# Side-chain replacements in a nanobody modelled against 8-oxo-dGTP diphosphatase

The target is a Bacillales 8-oxo-dGTP diphosphatase: MTAVINKNGYEFLECIPLNEHEVKNYEPLAGSYAVVRFGAKYLICFNTWRKQWELPAGGRDDEETAKECAIRELFEETAQVVHDMDFKGLLKVRKPDGAIKFNPIYFADLEYIVPFKENNETDKICSGI

The starting binder is a nanobody (VHH): DVQLQESGGGLVQAGGSLRLSCAASGSIDSFKVVGWWRQAPGKEREFVARIIARVYTSLADSVKGRFTISIDSAENTLALQMNRLKPEDTAVYYCFARNRDKYWGQGTQVTVSS

In silico complex, binder last:
Amino acid sequence: MTAVINKNGYEFLECIPLNEHEVKNYEPLAGSYAVVRFGAKYLICFNTWRKQWELPAGGRDDEETAKECAIRELFEETAQVVHDMDFKGLLKVRKPDGAIKFNPIYFADLEYIVPFKENNETDKICSGI
Amino acid sequence: DVQLQESGGGLVQAGGSLRLSCAASGSIDSFKVVGWWRQAPGKEREFVARIIARVYTSLADSVKGRFTISIDSAENTLALQMNRLKPEDTAVYYCFARNRDKYWGQGTQVTVSS
Repeated sequence: MTAVINKNGYEFLECIPLNEHEVKNYEPLAGSYAVVRFGAKYLICFNTWRKQWELPAGGRDDEETAKECAIRELFEETAQVVHDMDFKGLLKVRKPDGAIKFNPIYFADLEYIVPFKENNETDKICSGI
Repeated sequence: DVQLQESGGGLVQAGGSLRLSCAASGSIDSFKVVGWWRQAPGKEREFVARIIARVYTSLADSVKGRFTISIDSAENTLALQMNRLKPEDTAVYYCFARNRDKYWGQGTQVTVSS
């Protein structure tokens, strides 16, 4: 598969399907992505530090599982609350310095988006393709 | 300035039950994560149970099926119902809450005798 390189030099190599319990076999395991769809749109948020639109994501804390991390980061960055998320695999990424990392990806479908309030990491949310 | 106060600890026979409660000085629903950790003598503090984003509940494997965590929004408390207690559950239990900052209660002693 031909890799996709974003403007910041991150190279997205592949999505690795596997069982959720096998995630611990991959190093380094980076933060979790929360992919939320409602209707035909996906939820993204504007990161005020990096000045760009991003999927909700962040690193694990407090001995969280990768799923717990995705759910917490989704809530922190977008105010959206989900009761569970589906594991979709690991995103293998080459960082600009050449190092490899693996990001767990979690997915949820929502019927609607609840109102968002600006916070110190995210000042807007929107839906996109 | 967030204060957490545990109650409900004590001495109980193996197989018995206890209910811990944690009162918060602010709204318990305002925290991104709330939970319970415990520390037995000579051991590191360990995760017991938590609620993430007010709805997602997680428990440590060692307590699944025996412990239940819940929020009572009307009473503004976090509870831990502990059933079928074992001597291995003996520890100081700490209430935990997090937004950007992390807050810990003072702890309440739970002692399970054989």

The site combines an acidic target loop (Asp61 to Glu64), a helical face (Lys67, Glu68, Ile71, Arg72, Phe75, Glu76) and loop residues Val81 to Asp84 and Asn119 to Glu121. Numbering is sequential along each chain and follows no antibody scheme. All structures and binding effects here are computed, not measured. Each mutant is built from and compared with the baseline, the best design so far.

## 1. Arg54 to Lys, Ser58 to Gly

These CDR2 replacements are predicted to improve binding. Lys54 gives up arginine's contact with target Phe75, and Gly58 loses serine's hydrogen bond to target Glu68, while binder Ala53 gains target Val81. The changes, mostly losses, do not explain the improvement. Both replacements enter the baseline.

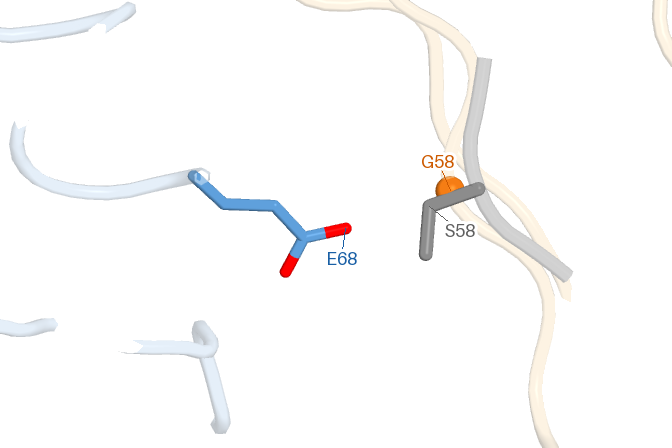
Ser58 to Gly beside target Glu68, with the old side chain gray, the new orange and the target blue. These views use one predicted model apiece and draw its polar contacts as dashes; the discussion ignores those that don't recur across predictions.

## 2. Arg50 to Tyr, Tyr56 to Ile

Predicted affinity decreases sharply, and the baseline stands. In CDR2, Arg50 forms a salt bridge with target Glu68 and a hydrogen bond to the target's Asp62 backbone, while Tyr56 lies against target Lys67, Glu68 and Ile71. The mutant cannot be placed reliably; losing either the charge or the ring could be responsible.

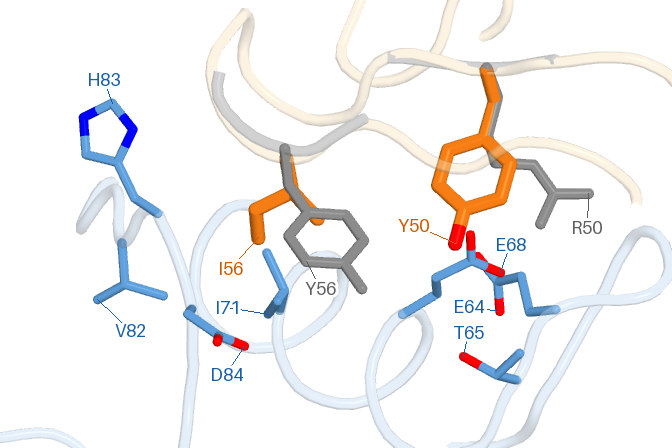
Arg50 to Tyr and Tyr56 to Ile, overlaid on the baseline pose near target Glu64, Glu68 and Ile71.

## 3. Tyr56 to Gly, Arg98 to Ser

This mutant comes out far behind in the prediction and is dropped. Glycine removes the ring covering the target helix, and serine cannot reproduce the CDR3 arginine's salt bridges to target Asp61, Asp62 and Glu76. Either loss may matter, but the mutant's own contacts are uncertain.

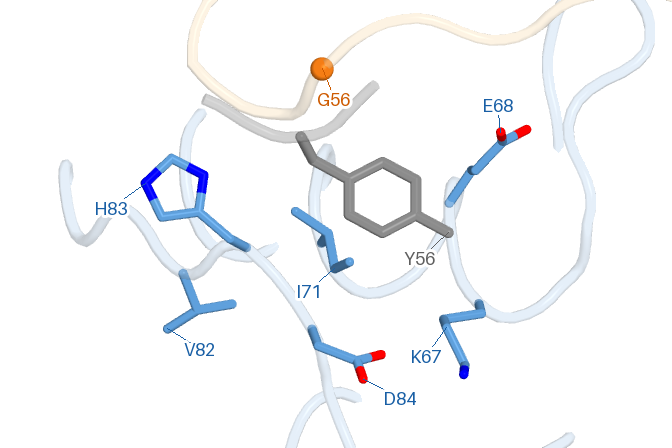
Tyr56 to Gly near target Lys67, Glu68 and Ile71.

## 4. Tyr56 to Trp, Phe96 to Glu

The pair is predicted to impair binding severely and is not kept. No dependable complex emerges. Tryptophan may be too bulky for tyrosine's place on the target helix, or Glu96 in CDR3 may repel target Asp62, which the phenylalanine only grazes.

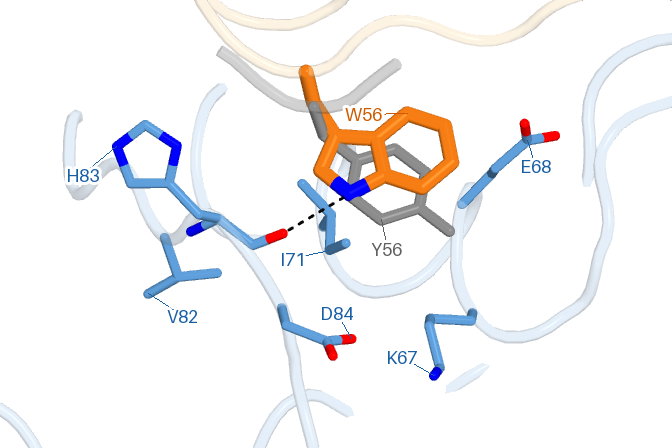
Tyr56 to Trp near target Lys67, Glu68 and Ile71.

## 5. Lys32 to Ser, Arg98 to Tyr

Predicted affinity decreases, leaving the baseline unchanged. In CDR1, Ser32 retains contact with target Phe75 and Glu76 and adds a hydrogen bond to the latter. Tyr98, however, forfeits the arginine's salt bridges, and binder Trp37 loses target Asp62 and Glu63. The new bond plausibly cannot offset the missing charge pairing.

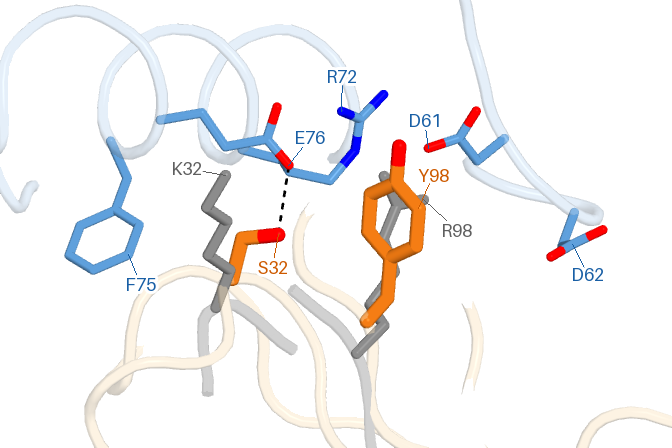
Lys32 to Ser and Arg98 to Tyr with target Asp61, Asp62, Phe75 and Glu76.

## 6. Arg50 to Phe, Lys102 to Ile

These replacements are predicted to diminish binding greatly, and neither is retained. In the baseline, Arg50 pairs with target Glu68, and Lys102 in CDR3 with target Asp61 and Asp62. Hydrophobic side chains cannot form these salt bridges, which may explain why the mutant finds no convincing position.

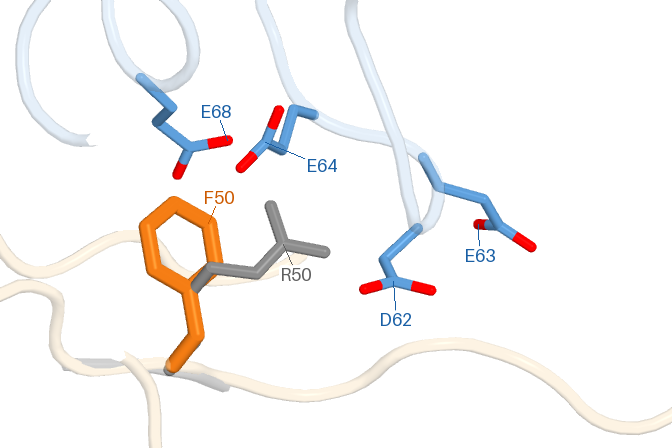
Arg50 to Phe, overlaid on the baseline pose near target Asp62, Glu64 and Glu68.

## 7. Lys32 to Phe

This single replacement is predicted to boost binding and joins the baseline. Like the lysine, Phe32 touches target Phe75 and Glu76, but a nonpolar ring probably suits Phe75 better. Elsewhere, binder Lys54 gains target Phe75, binder Arg98 meets target Arg72, and binder Arg50 hydrogen-bonds to the target's Glu63 backbone, while binder Ala53 loses target Val81.

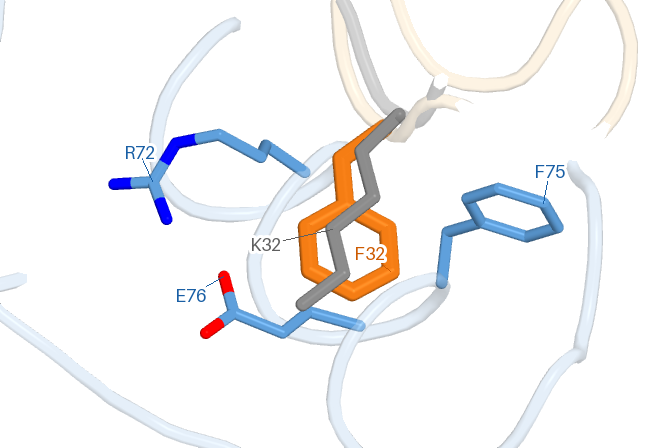
Lys32 to Phe beside target Arg72, Phe75 and Glu76.

## 8. Phe32 to Leu, Asp101 to Asn

Predicted affinity is essentially unchanged, so the baseline stays. Leu32 keeps the contacts with target Phe75 and Glu76 and also reaches Arg72. Binder position 101, in CDR3, makes no lasting contact in either form. This suggests that position 32 benefits from hydrophobic bulk, whether aromatic or not.

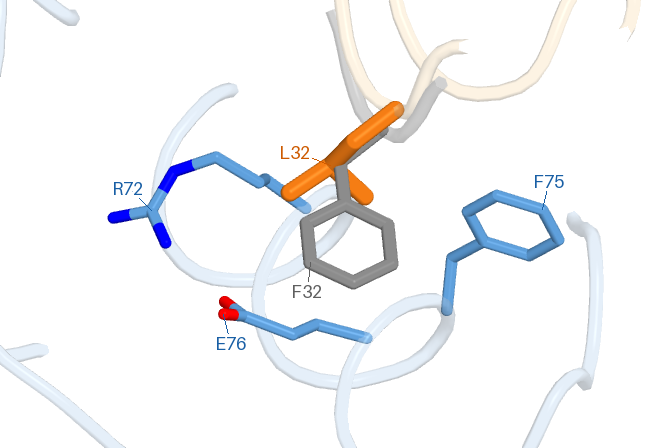
Phe32 to Leu beside target Arg72, Phe75 and Glu76.

## 9. Ile52 to Val, Arg98 to Lys

The mutant comes out ahead in the prediction and becomes the baseline. Val52 in CDR2 rests on target Glu68, Ile71 and Arg72, as isoleucine does. Lys98 preserves the salt bridges to target Asp61 and Asp62 and no longer presses against target Arg72, although their like charges remain close. Such similar contacts leave the gain unexplained, and neither replacement can be credited alone.

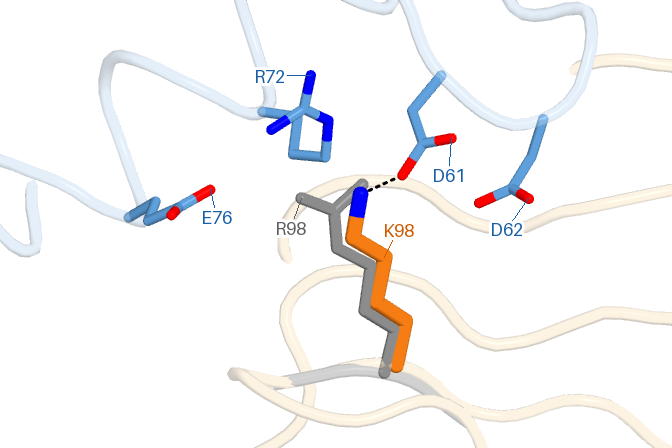
Arg98 to Lys among target Asp61, Asp62, Arg72 and Glu76.

## 10. Arg50 to Leu, Arg100 to Tyr

A large decrease in predicted affinity rules this mutant out. Its placement is unresolved, but leucine cannot supply Arg50's salt bridge to target Glu68 or its hydrogen bond to the acidic loop. Arg100 in CDR3 merely brushes target Asn119 to Glu121, making position 50 the likelier cause.

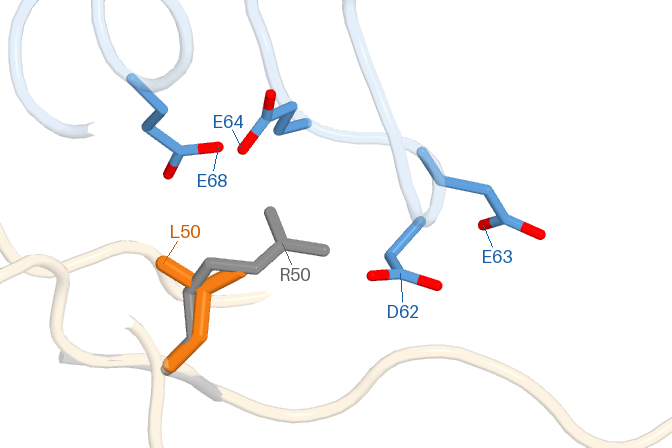
Arg50 to Leu, overlaid on the baseline pose near target Asp62, Glu64 and Glu68.

## 11. Phe31 to Met, Gly58 to Glu

Together these are predicted to impair binding heavily, and both are discarded. In the baseline, Phe31 in CDR1 only skims target Phe75, as Gly58 does target Glu68. The mutant gives no trustworthy arrangement, though a glutamate so near Glu68 could bring both repulsion and crowding.

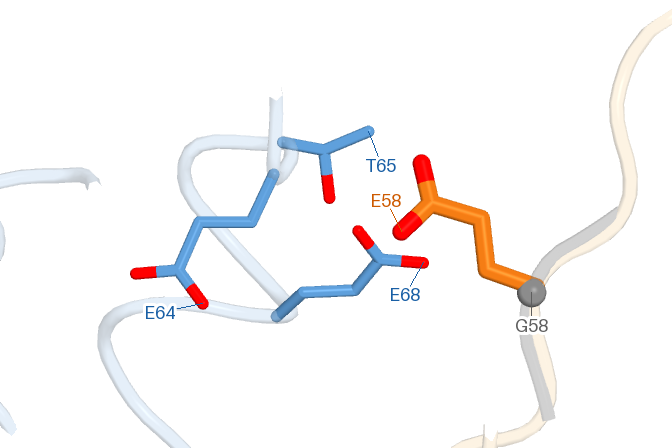
Gly58 to Glu, overlaid on the baseline pose near target Glu64, Thr65 and Glu68.

## 12. Val52 to Gly, Gly58 to Met

The prediction puts this mutant far behind, and the baseline holds. Gly52 lacks the side chain that meets target Glu68, Ile71 and Arg72, while Met58 adds bulk near target Glu68. A cavity, a clash or both are plausible, but no reliable structure distinguishes them.

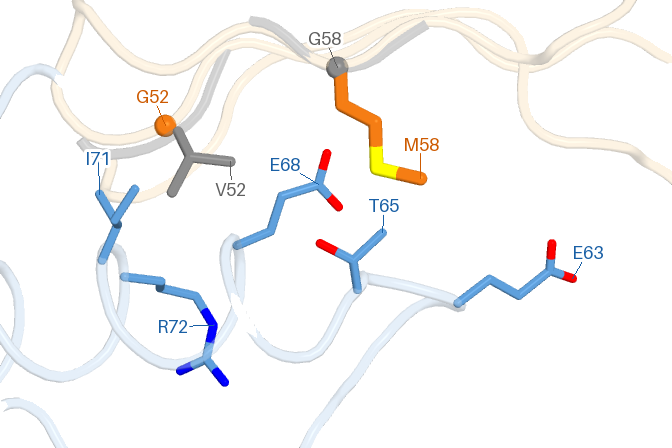
Val52 to Gly and Gly58 to Met, overlaid on the baseline pose near target Glu68, Ile71 and Arg72.

## 13. Val52 to Ile, Tyr56 to Lys

Predicted affinity decreases steeply, so neither replacement is carried forward. Whereas Tyr56 spans target Lys67, Glu68, Ile71 and Asp84, Lys56 reaches only Ile71, a contact that binder position 52 now loses. Since earlier baselines accommodate Ile52, the loss of tyrosine's broad surface is the more probable cause.

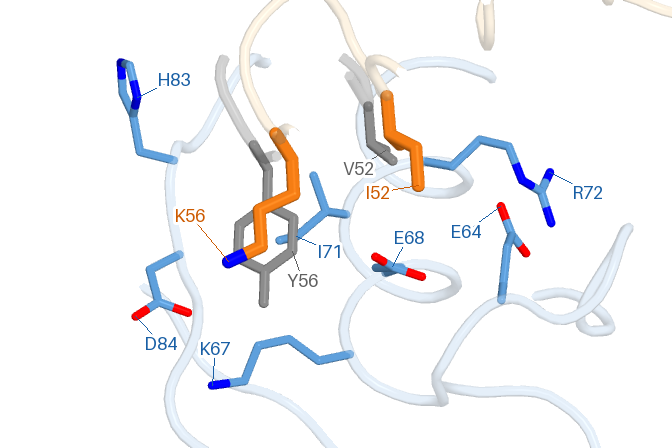
Val52 to Ile and Tyr56 to Lys with target Lys67, Glu68, Ile71, Arg72 and Asp84.

## 14. Tyr56 to Leu, Phe96 to Trp

This pair is predicted to diminish binding drastically and is set aside. Leucine may cover the target helix less fully than tyrosine's flat ring, and tryptophan may crowd target Asp62, which Phe96 contacts in this baseline. Both readings are tentative because the mutant's orientation is uncertain.

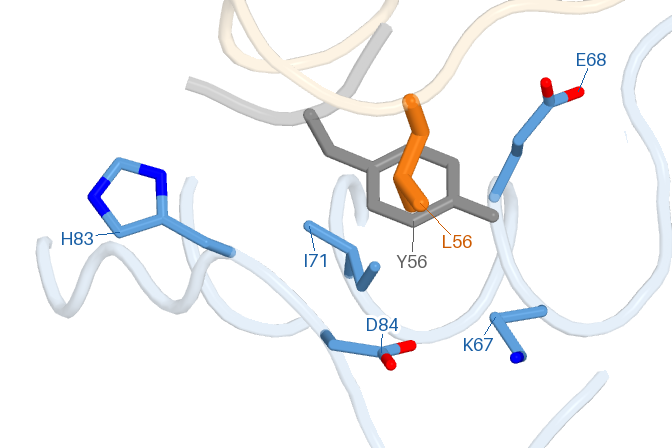
Tyr56 to Leu near target Lys67, Glu68, Ile71 and Asp84.

## 15. Phe32 to Lys, Ala53 to Asn

The mutant falls far behind in the prediction and is not adopted. Phe32 contacts target Arg72, Phe75 and Glu76, and Ala53 in CDR2 also meets Phe75; the new contacts cannot be established. Earlier baselines tolerate Lys32, so a larger, polar residue at position 53 probably adds to the penalty.

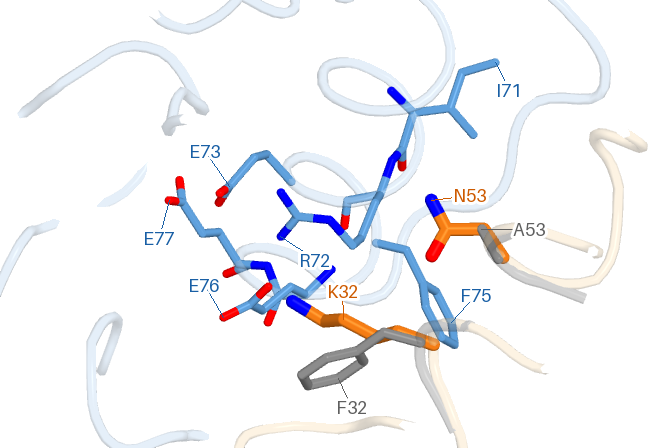
Phe32 to Lys and Ala53 to Asn, overlaid on the baseline pose near target Arg72, Phe75 and Glu76.

## The final design and what the target favors

The best design overall is mutant 9: DVQLQESGGGLVQAGGSLRLSCAASGSIDSFFVVGWWRQAPGKEREFVARIVAKVYTGLADSVKGRFTISIDSAENTLALQMNRLKPEDTAVYYCFAKNRDKYWGQGTQVTVSS

It carries Lys32 to Phe, Ile52 to Val, Arg54 to Lys, Ser58 to Gly and Arg98 to Lys. It comes out far ahead of the starting nanobody in the prediction, with a confidently modelled interface.

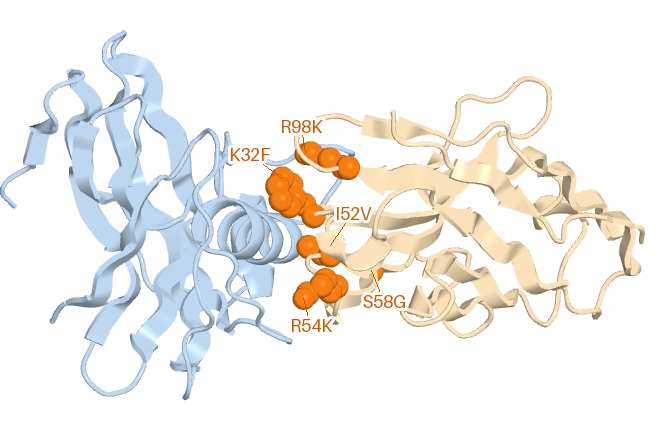
The final complex, with the target pale blue, the binder pale orange and side chains that differ from the start as orange spheres.

The predictions favor positive charge opposite the target's acidic residues: binder Arg50 at target Glu68 and the loop backbone, and binder Lys98 and Lys102 at target Asp61 and Asp62. The binder's Trp37 and Phe96 lie against the same loop.

Along the target helix, they favor tyrosine at binder position 56, a compact branched residue such as valine at 52, and phenylalanine or leucine at 32, with small Ala53 beside target Phe75. Binder Val33 and Val55 add contacts with target Arg72 and with target Val81 and His83, respectively.

They disfavor uncharged replacements at binder positions 50, 98 and 102, every tested substitute for Tyr56, glycine at 52, asparagine at 53, and bulky or acidic residues at 58 and 96. These cautions all come from paired replacements, so they are best supported where the pattern recurs most, at Arg50 and Tyr56.